# Substitutions in a nanobody against a negative modulator of replication initiation

The target is the negative modulator of initiation of replication from Pseudomonadota.

Target sequence: MRALPAASASPSVELEKAAPVQRPRDRVRAVRELLLSDEYAEQNKAVNRFMLVLSTLYTLDAAGFAAATEALTGRTRTYFAGDQQTLLANGTHTKPKHVPGTPYWVITNTNTGRKRSMIEHIMQAMQFPAELIEKVCGTV

Starting nanobody, numbered sequentially: EVQLQASGGGLVQAGGSLRLSCAASRSLLSLLQVGWYRQAPGKQRELVASIISENLINYPDSVKGRFAISRDNAENTVYLQMNSLKPEDTAVYYCNTYDRNFNEFWGQGTQVTVSS

The predicted pose of the binder on its target:
Amino acid sequence: MRALPAASASPSVELEKAAPVQRPRDRVRAVRELLLSDEYAEQNKAVNRFMLVLSTLYTLDAAGFAAATEALTGRTRTYFAGDQQTLLANGTHTKPKHVPGTPYWVITNTNTGRKRSMIEHIMQAMQFPAELIEKVCGTV
Amino acid sequence: EVQLQASGGGLVQAGGSLRLSCAASRSLLSLLQVGWYRQAPGKQRELVASIISENLINYPDSVKGRFAISRDNAENTVYLQMNSLKPEDTAVYYCNTYDRNFNEFWGQGTQVTVSS
Repeated sequence: MRALPAASASPSVELEKAAPVQRPRDRVRAVRELLLSDEYAEQNKAVNRFMLVLSTLYTLDAAGFAAATEALTGRTRTYFAGDQQTLLANGTHTKPKHVPGTPYWVITNTNTGRKRSMIEHIMQAMQFPAELIEKVCGTV
Repeated sequence: EVQLQASGGGLVQAGGSLRLSCAASRSLLSLLQVGWYRQAPGKQRELVASIISENLINYPDSVKGRFAISRDNAENTVYLQMNSLKPEDTAVYYCNTYDRNFNEFWGQGTQVTVSS
């Protein structure tokens, strides 16, 4: 009887997941899959649905998201920054939160209409179809 | 509460490889995402990899093609494979997660030092 080997953290040789070049149809599919996901359905607060949409949009196209947020910030008020302190310094009662899996912080003490407007502008700048933008905004 | 344990850092020569591990205290399936961040002295913490689902992974340009994030649901562990390491990759590396209630949790850092 051979001895049972000690449990070891053998390096998992999993296939490396490269970030694929995203085609527009793939991005549309990913957003639709988000809206149908259990993770999204479990969110009973608009702020959490808003944050999950932002995380997804950034992860699909970080450069497009960055350009969209820069255009938004430069037109009205500071909604996004790379750190919490910038958002605390540029307004009162902003309640900045870190957007999961991104380098961004976003103000969250906004009403649902404002959150929808932010999503709309970002998705338009990222060139999503209008009907998908309306659907996403309707879920927030 | 989610506890994250980051490990696998160390000293390596430029061009070398390291594999970081982030062990979670609960099932990865109960979490929204896992991310790896790094912070060099005097710099802000920056994202180096994130995984939201099996198909939704992001890397910044500075590490794209060199770093790979993966997950092992059976071991509740997320890995960061770092290849072709450069001195500019020297930093403390942190893993981070959110639970499904949007509570954020950070692991302790693990030091990576790449000598020229």

Every structure and binding effect described here is predicted by computation, and none has been measured.

Round 1. The starting design, our first template, receives L56F and F102I. Its Leu56, in CDR2, rests against target Leu60, while Phe102, in CDR3, sits among target Gln43, Asn48, Met51, Leu52 and Pro100. The pair badly underperforms in silico and is dropped. No reliable binding pose emerges. Isoleucine may fill the ring's site poorly, but either substitution could be responsible.

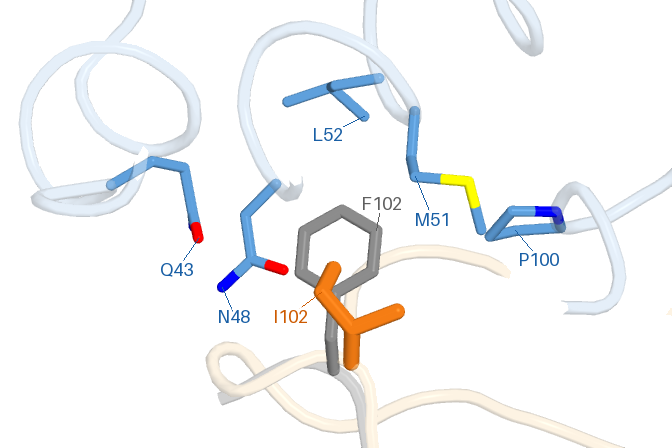
F102I overlaid on the template's pose, with the old side chain gray, the new one orange, and target Gln43, Asn48, Met51, Leu52 and Pro100 blue. These views use one predicted model apiece and draw its polar contacts as dashes; the description keeps to bonds found in a majority of the models.

Round 2. Y59W enlarges a CDR2 residue that has no consistent contact with the target. The variant ranks worse, so Tyr59 stays. Tryptophan finds no lasting partner either, and the nanobody shifts: its Tyr37 gains a hydrogen bond to the backbone of target Thr102, while its Leu47 loses contact with that residue. The cost is probably indirect.

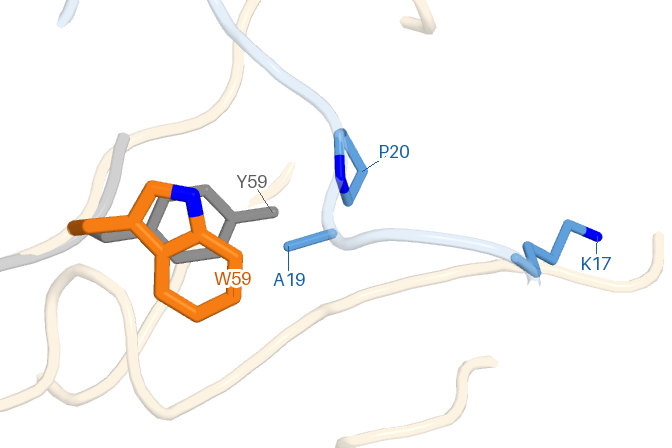
Y59W with target Lys17, Ala19 and Pro20.

Round 3. Y98K replaces a CDR3 tyrosine that lies against target Pro100 and hydrogen-bonds to both the backbone and side chain of target His98. The result is far inferior by the score and is discarded. Its placement on the target is uncertain. A flexible, charged lysine is probably a poor stand-in for a flat ring against proline.

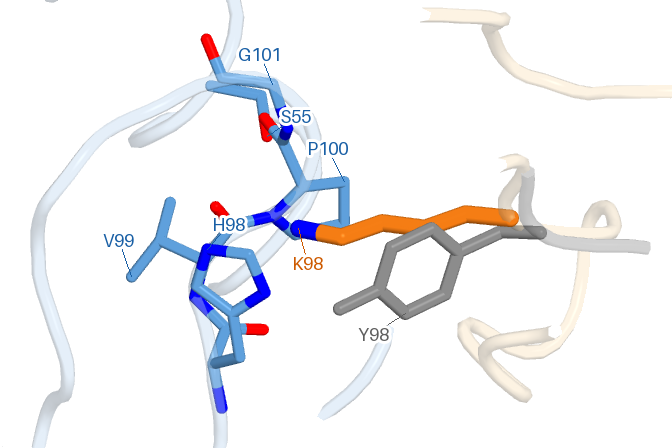
Y98K overlaid on the template's pose, with target Ser55, His98, Pro100 and Gly101.

Round 4. Y59D and F102K put charges in place of the nanobody's largely unengaged Tyr59 and of Phe102, whose neighbors include target Met51 and Leu52. This combination ranks much worse, leaving the template unchanged. No dependable complex is predicted. Burying lysine among nonpolar groups would be costly, although the aspartate may contribute too.

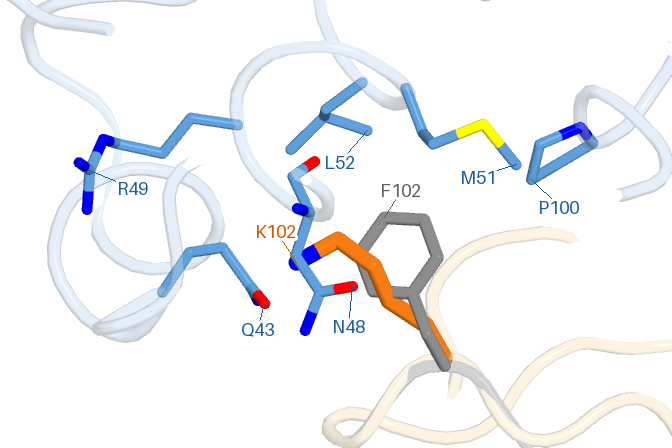
F102K overlaid on the template's pose, with target Gln43, Asn48, Met51, Leu52 and Pro100.

Round 5. R100S shortens a CDR3 arginine that forms salt bridges with target Glu39 and Glu42 and a backbone hydrogen bond to target Gln43. Serine underperforms heavily in silico, and Arg100 is retained. The prediction settles on no trustworthy pose, plausibly because serine has neither the charge nor the reach to pair with the glutamates.

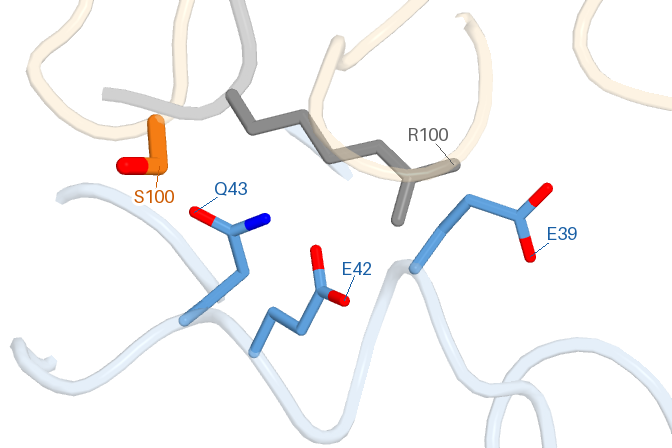
R100S with target Glu39, Glu42 and Gln43.

Round 6. N101Y alters the next CDR3 residue, an asparagine that only grazes target Asn48. By the score the variant is inferior, and it is set aside. The pose moves somewhat, yet tyrosine makes the same marginal contact. The contacts do not explain the decline.

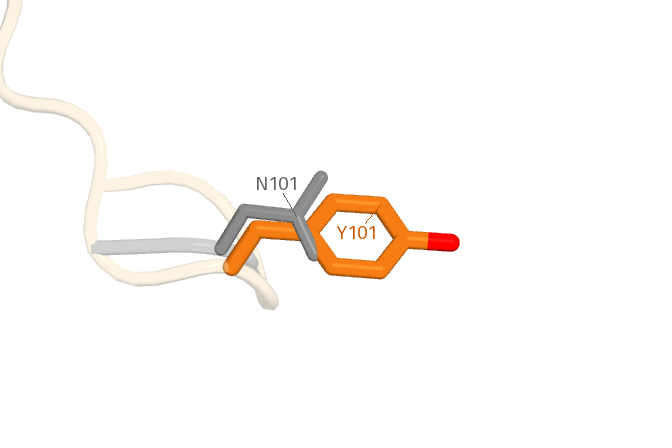
N101Y, with no target residue near enough to be drawn.

Round 7. I52L exchanges a CDR2 isoleucine, which leans on target Thr59, for its isomer. Leucine outperforms it in silico, and this design becomes the template. The new side chain meets target Ser55, and a shift in pose lets framework Tyr37 hydrogen-bond to the backbone of target Thr102. Leucine branches farther from the backbone, which may suit this helix surface. The same hydrogen bond appeared in round 2, so it does not guarantee a gain.

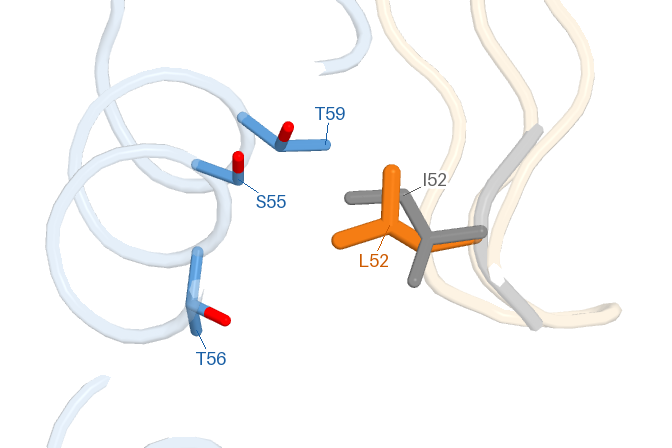
I52L with target Ser55, Thr56 and Thr59.

Round 8. Y98R puts arginine in place of the nanobody tyrosine that engages target His98 and Pro100. It ranks worse and is not kept. The nanobody adopts a different pose, with Arg98 forming a salt bridge to target Glu120. As with lysine, a long cation seems ill suited to the original site, and the new ion pair evidently does not compensate.

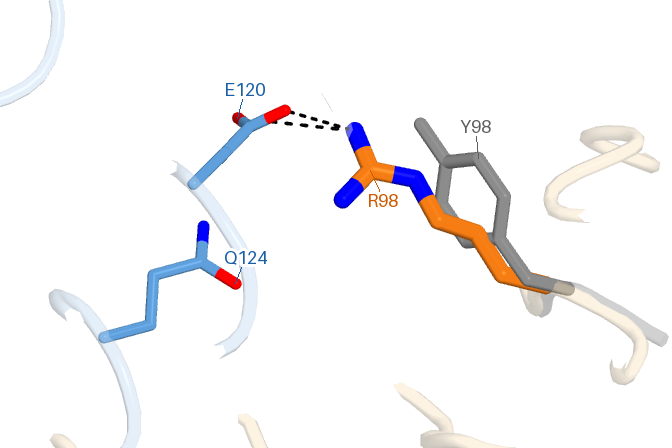
Y98R with target Glu120 and Gln124, the template overlaid on the new pose.

Round 9. R100G removes the nanobody side chain that bridges target Glu39 and Glu42. The variant is greatly inferior by the score and is abandoned. It yields no credible pose. Glycine may loosen the loop, but the similar result with serine points to the lost salt bridges.

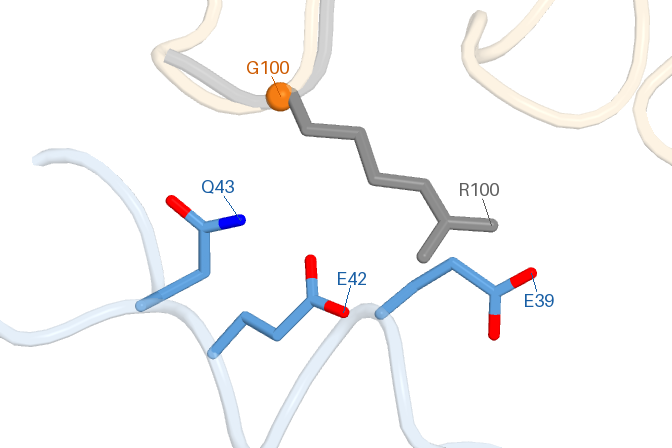
R100G overlaid on the template's pose, with target Glu39, Glu42 and Gln43.

Round 10. Q33D places a short acid in CDR1, where glutamine touches target Pro100. Aspartate ranks far worse, so the template stands. It still touches the proline and adds a hydrogen bond to the backbone of target Gly101. As the pose shifts, nanobody Leu47 reaches target Pro103, Asn58 trades packing on target Thr59 for a hydrogen bond to target Tyr58, and Tyr59 loses a contact it had with target Ala19. Stripping water from a carboxylate beside this uncharged stretch of loop may cost more than the new bonds return.

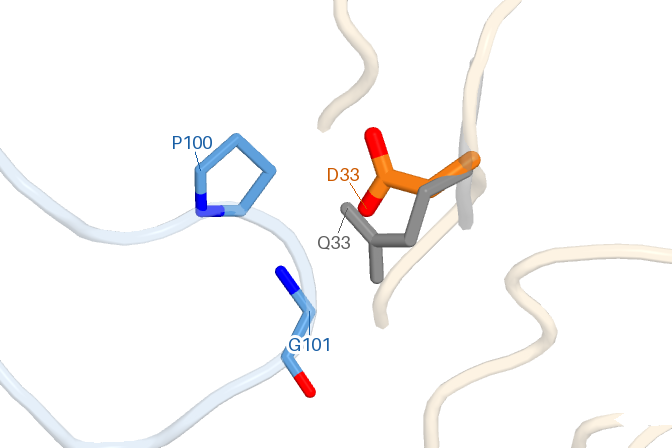
Q33D with target Pro100 and Gly101.

Round 11. Y98G deletes the nanobody ring that rests on target Pro100 and bonds to target His98. In silico it underperforms by a wide margin, and tyrosine stays. No convincing complex forms in the prediction. Since glycine adds no charge, the loss of the ring itself appears to be damaging.

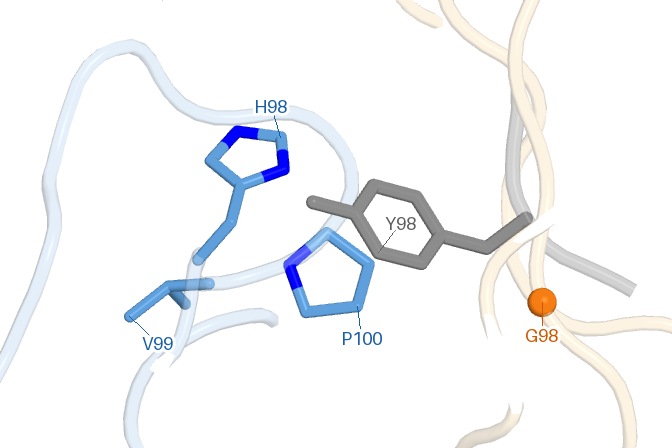
Y98G with target His98, Val99 and Pro100.

Round 12. Q33N shortens the CDR1 glutamine that contacts target Pro100, while N55D changes a CDR2 asparagine that brushes target Gln22. Together they are superior by the score, and both enter the template. Asn33 only skims target Pro100 and Gly101, and Asp55 has no regular partner. In the adjusted pose, nanobody Leu32 gains packing against target Leu52, while Tyr59 leaves target Ala19 and Tyr98 loses its bond to the target His98 side chain. The added nonpolar contact may explain the gain, but neither substitution can be credited alone.

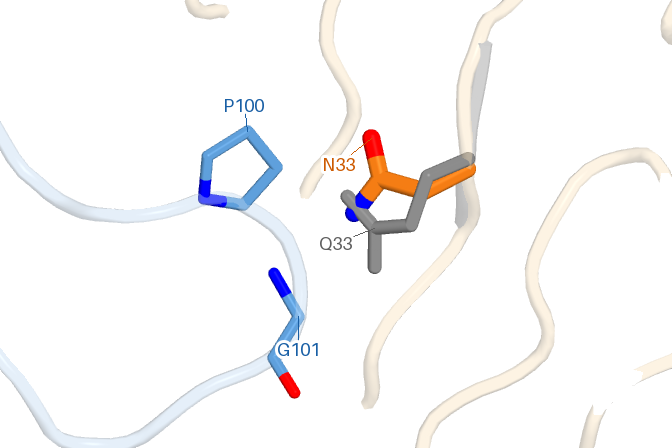
Q33N with target Pro100 and Gly101.

Round 13. F102R and E104S both alter CDR3, where Phe102 nestles against target Met51, Leu52 and Pro100, and Glu104 hydrogen-bonds to target His98. The design ranks much worse and is not carried forward. Its pose cannot be trusted. A charge enters a largely nonpolar site just as a polar partner disappears, and these effects cannot be separated.

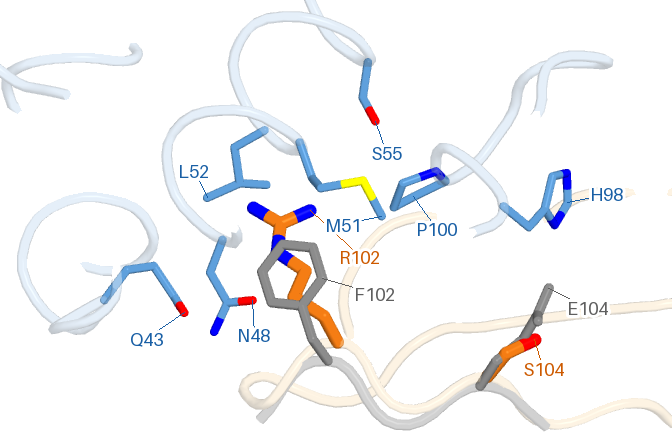
F102R and E104S overlaid on the template's pose, with target Gln43, Asn48, Met51, Leu52, His98 and Pro100.

Round 14. L52W enlarges the nanobody leucine now touching target Ser55 and Thr59, and F102D puts an acid in place of the ring beside target Met51. The pair is markedly inferior by the score, and both are dropped. No well-defined pose is found. Tryptophan could crowd the helix, aspartate could resist burial, or both.

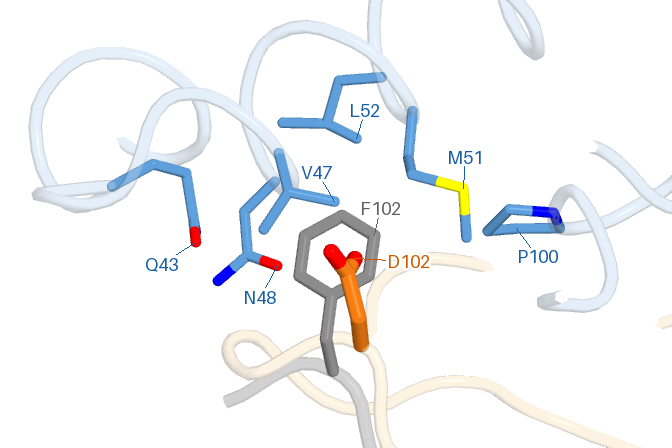
F102D overlaid on the template's pose, with target Gln43, Asn48, Met51, Leu52 and Pro100.

Round 15. L52I reverts the nanobody leucine against target Ser55 and Thr59, while R100N replaces the arginine paired with target Glu39 and Glu42. This variant underperforms severely in silico, leaving the template in place. Its docking is unresolved. Isoleucine supported a pose in the starting design, so the missing arginine is the likelier cause, consistent with rounds 5 and 9.

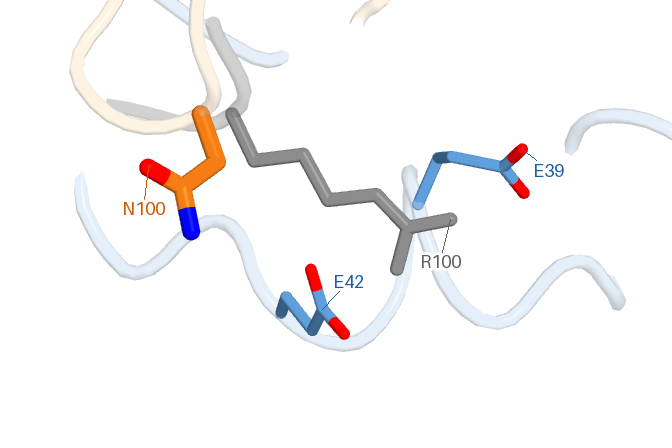
R100N overlaid on the template's pose, with target Glu39 and Glu42.

Round 16. L52M offers an unbranched side chain where the nanobody's leucine spans target Ser55 and Thr59. Methionine ranks worse, so leucine remains. Of those two contacts, only Ser55 survives. The pose shifts, restoring nanobody Tyr98's bond to the target His98 side chain but separating nanobody Leu32 from target Leu52. With isoleucine also behind leucine, shape appears to matter beyond hydrophobicity.

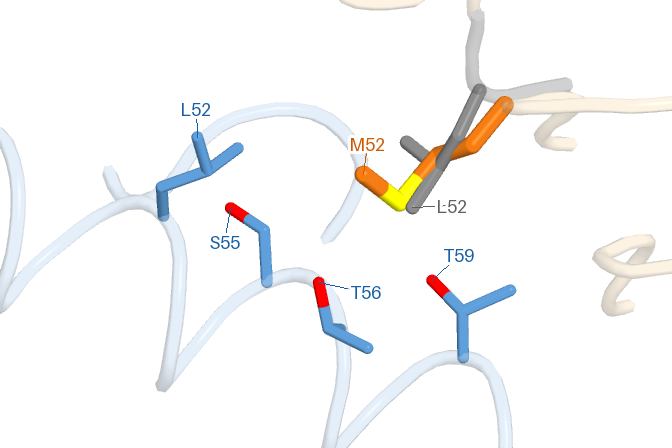
L52M with target Leu52, Ser55, Thr56 and Thr59.

Round 17. Y98F removes the hydroxyl from the nanobody tyrosine, which now lies on target Pro100 and hydrogen-bonds to the backbone of target His98. Phenylalanine outperforms tyrosine in silico and is adopted. The hydrogen bond is gone, but the ring packs against both residues, and nanobody Asn33 settles onto target Pro100. Taken with the lysine, arginine and glycine results, this suggests that the position needs the ring and can spare the hydroxyl.

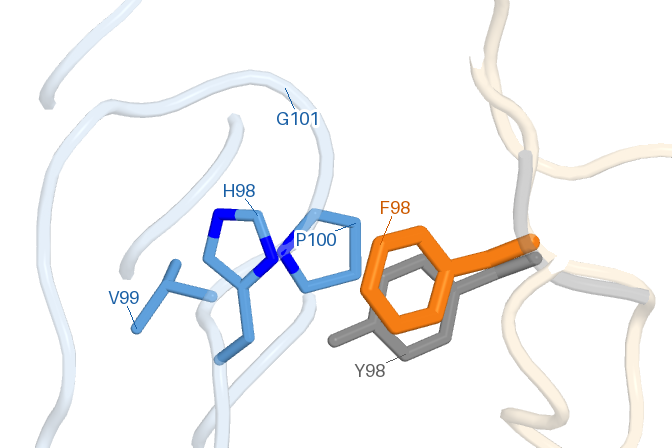
Y98F with target His98, Val99, Pro100 and Gly101.

The best design overall is the one from round 17, carrying Q33N, I52L, N55D and Y98F. It ranks far better than the start, and its interface is predicted with confidence.

Final sequence: EVQLQASGGGLVQAGGSLRLSCAASRSLLSLLNVGWYRQAPGKQRELVASILSEDLINYPDSVKGRFAISRDNAENTVYLQMNSLKPEDTAVYYCNTFDRNFNEFWGQGTQVTVSS

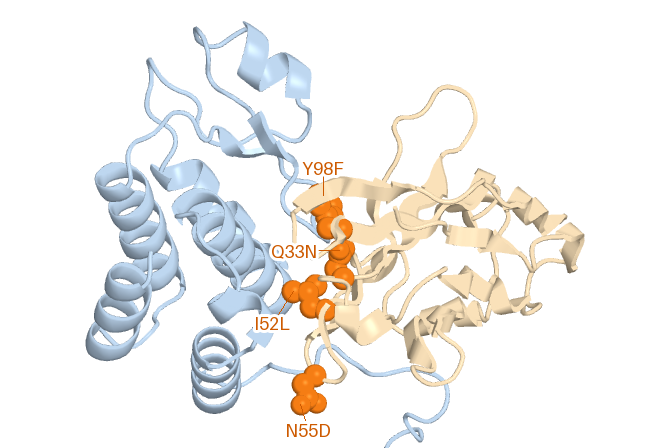
The final complex, with the target pale blue, the nanobody pale orange, and side chains that differ from the start as orange spheres.

For this target, the predictions favor a CDR3 with arginine at 100 to pair with target Glu39 and Glu42, and phenylalanine at 98 against target His98 and Pro100. They also favor keeping Phe102 against target Met51, Leu52 and Pro100, although it was only ever changed alongside another residue. In CDR2, leucine at 52 is the preferred fit to target Ser55 and Thr59. In CDR1, a neutral amide at 33 suits the target's Pro100 loop.

Other nanobody residues complete the modelled interface, though none was tested alone. Leu32, Leu47 and Leu56 supply nonpolar packing, Tyr37 and Ser50 hydrogen-bond to the target loop's backbone, and Asn58 and Glu104 bond to target Tyr58 and His98, respectively.

The predictions argue against aspartate at nanobody position 33, a cation or glycine at 98, short neutral residues at 100 and, less certainly, charge at 102. Extra bulk at the peripheral positions 59 and 101 is also disfavored. Overall, they favor preserved salt bridges and well-fitted nonpolar side chains over additional hydrogen bonds.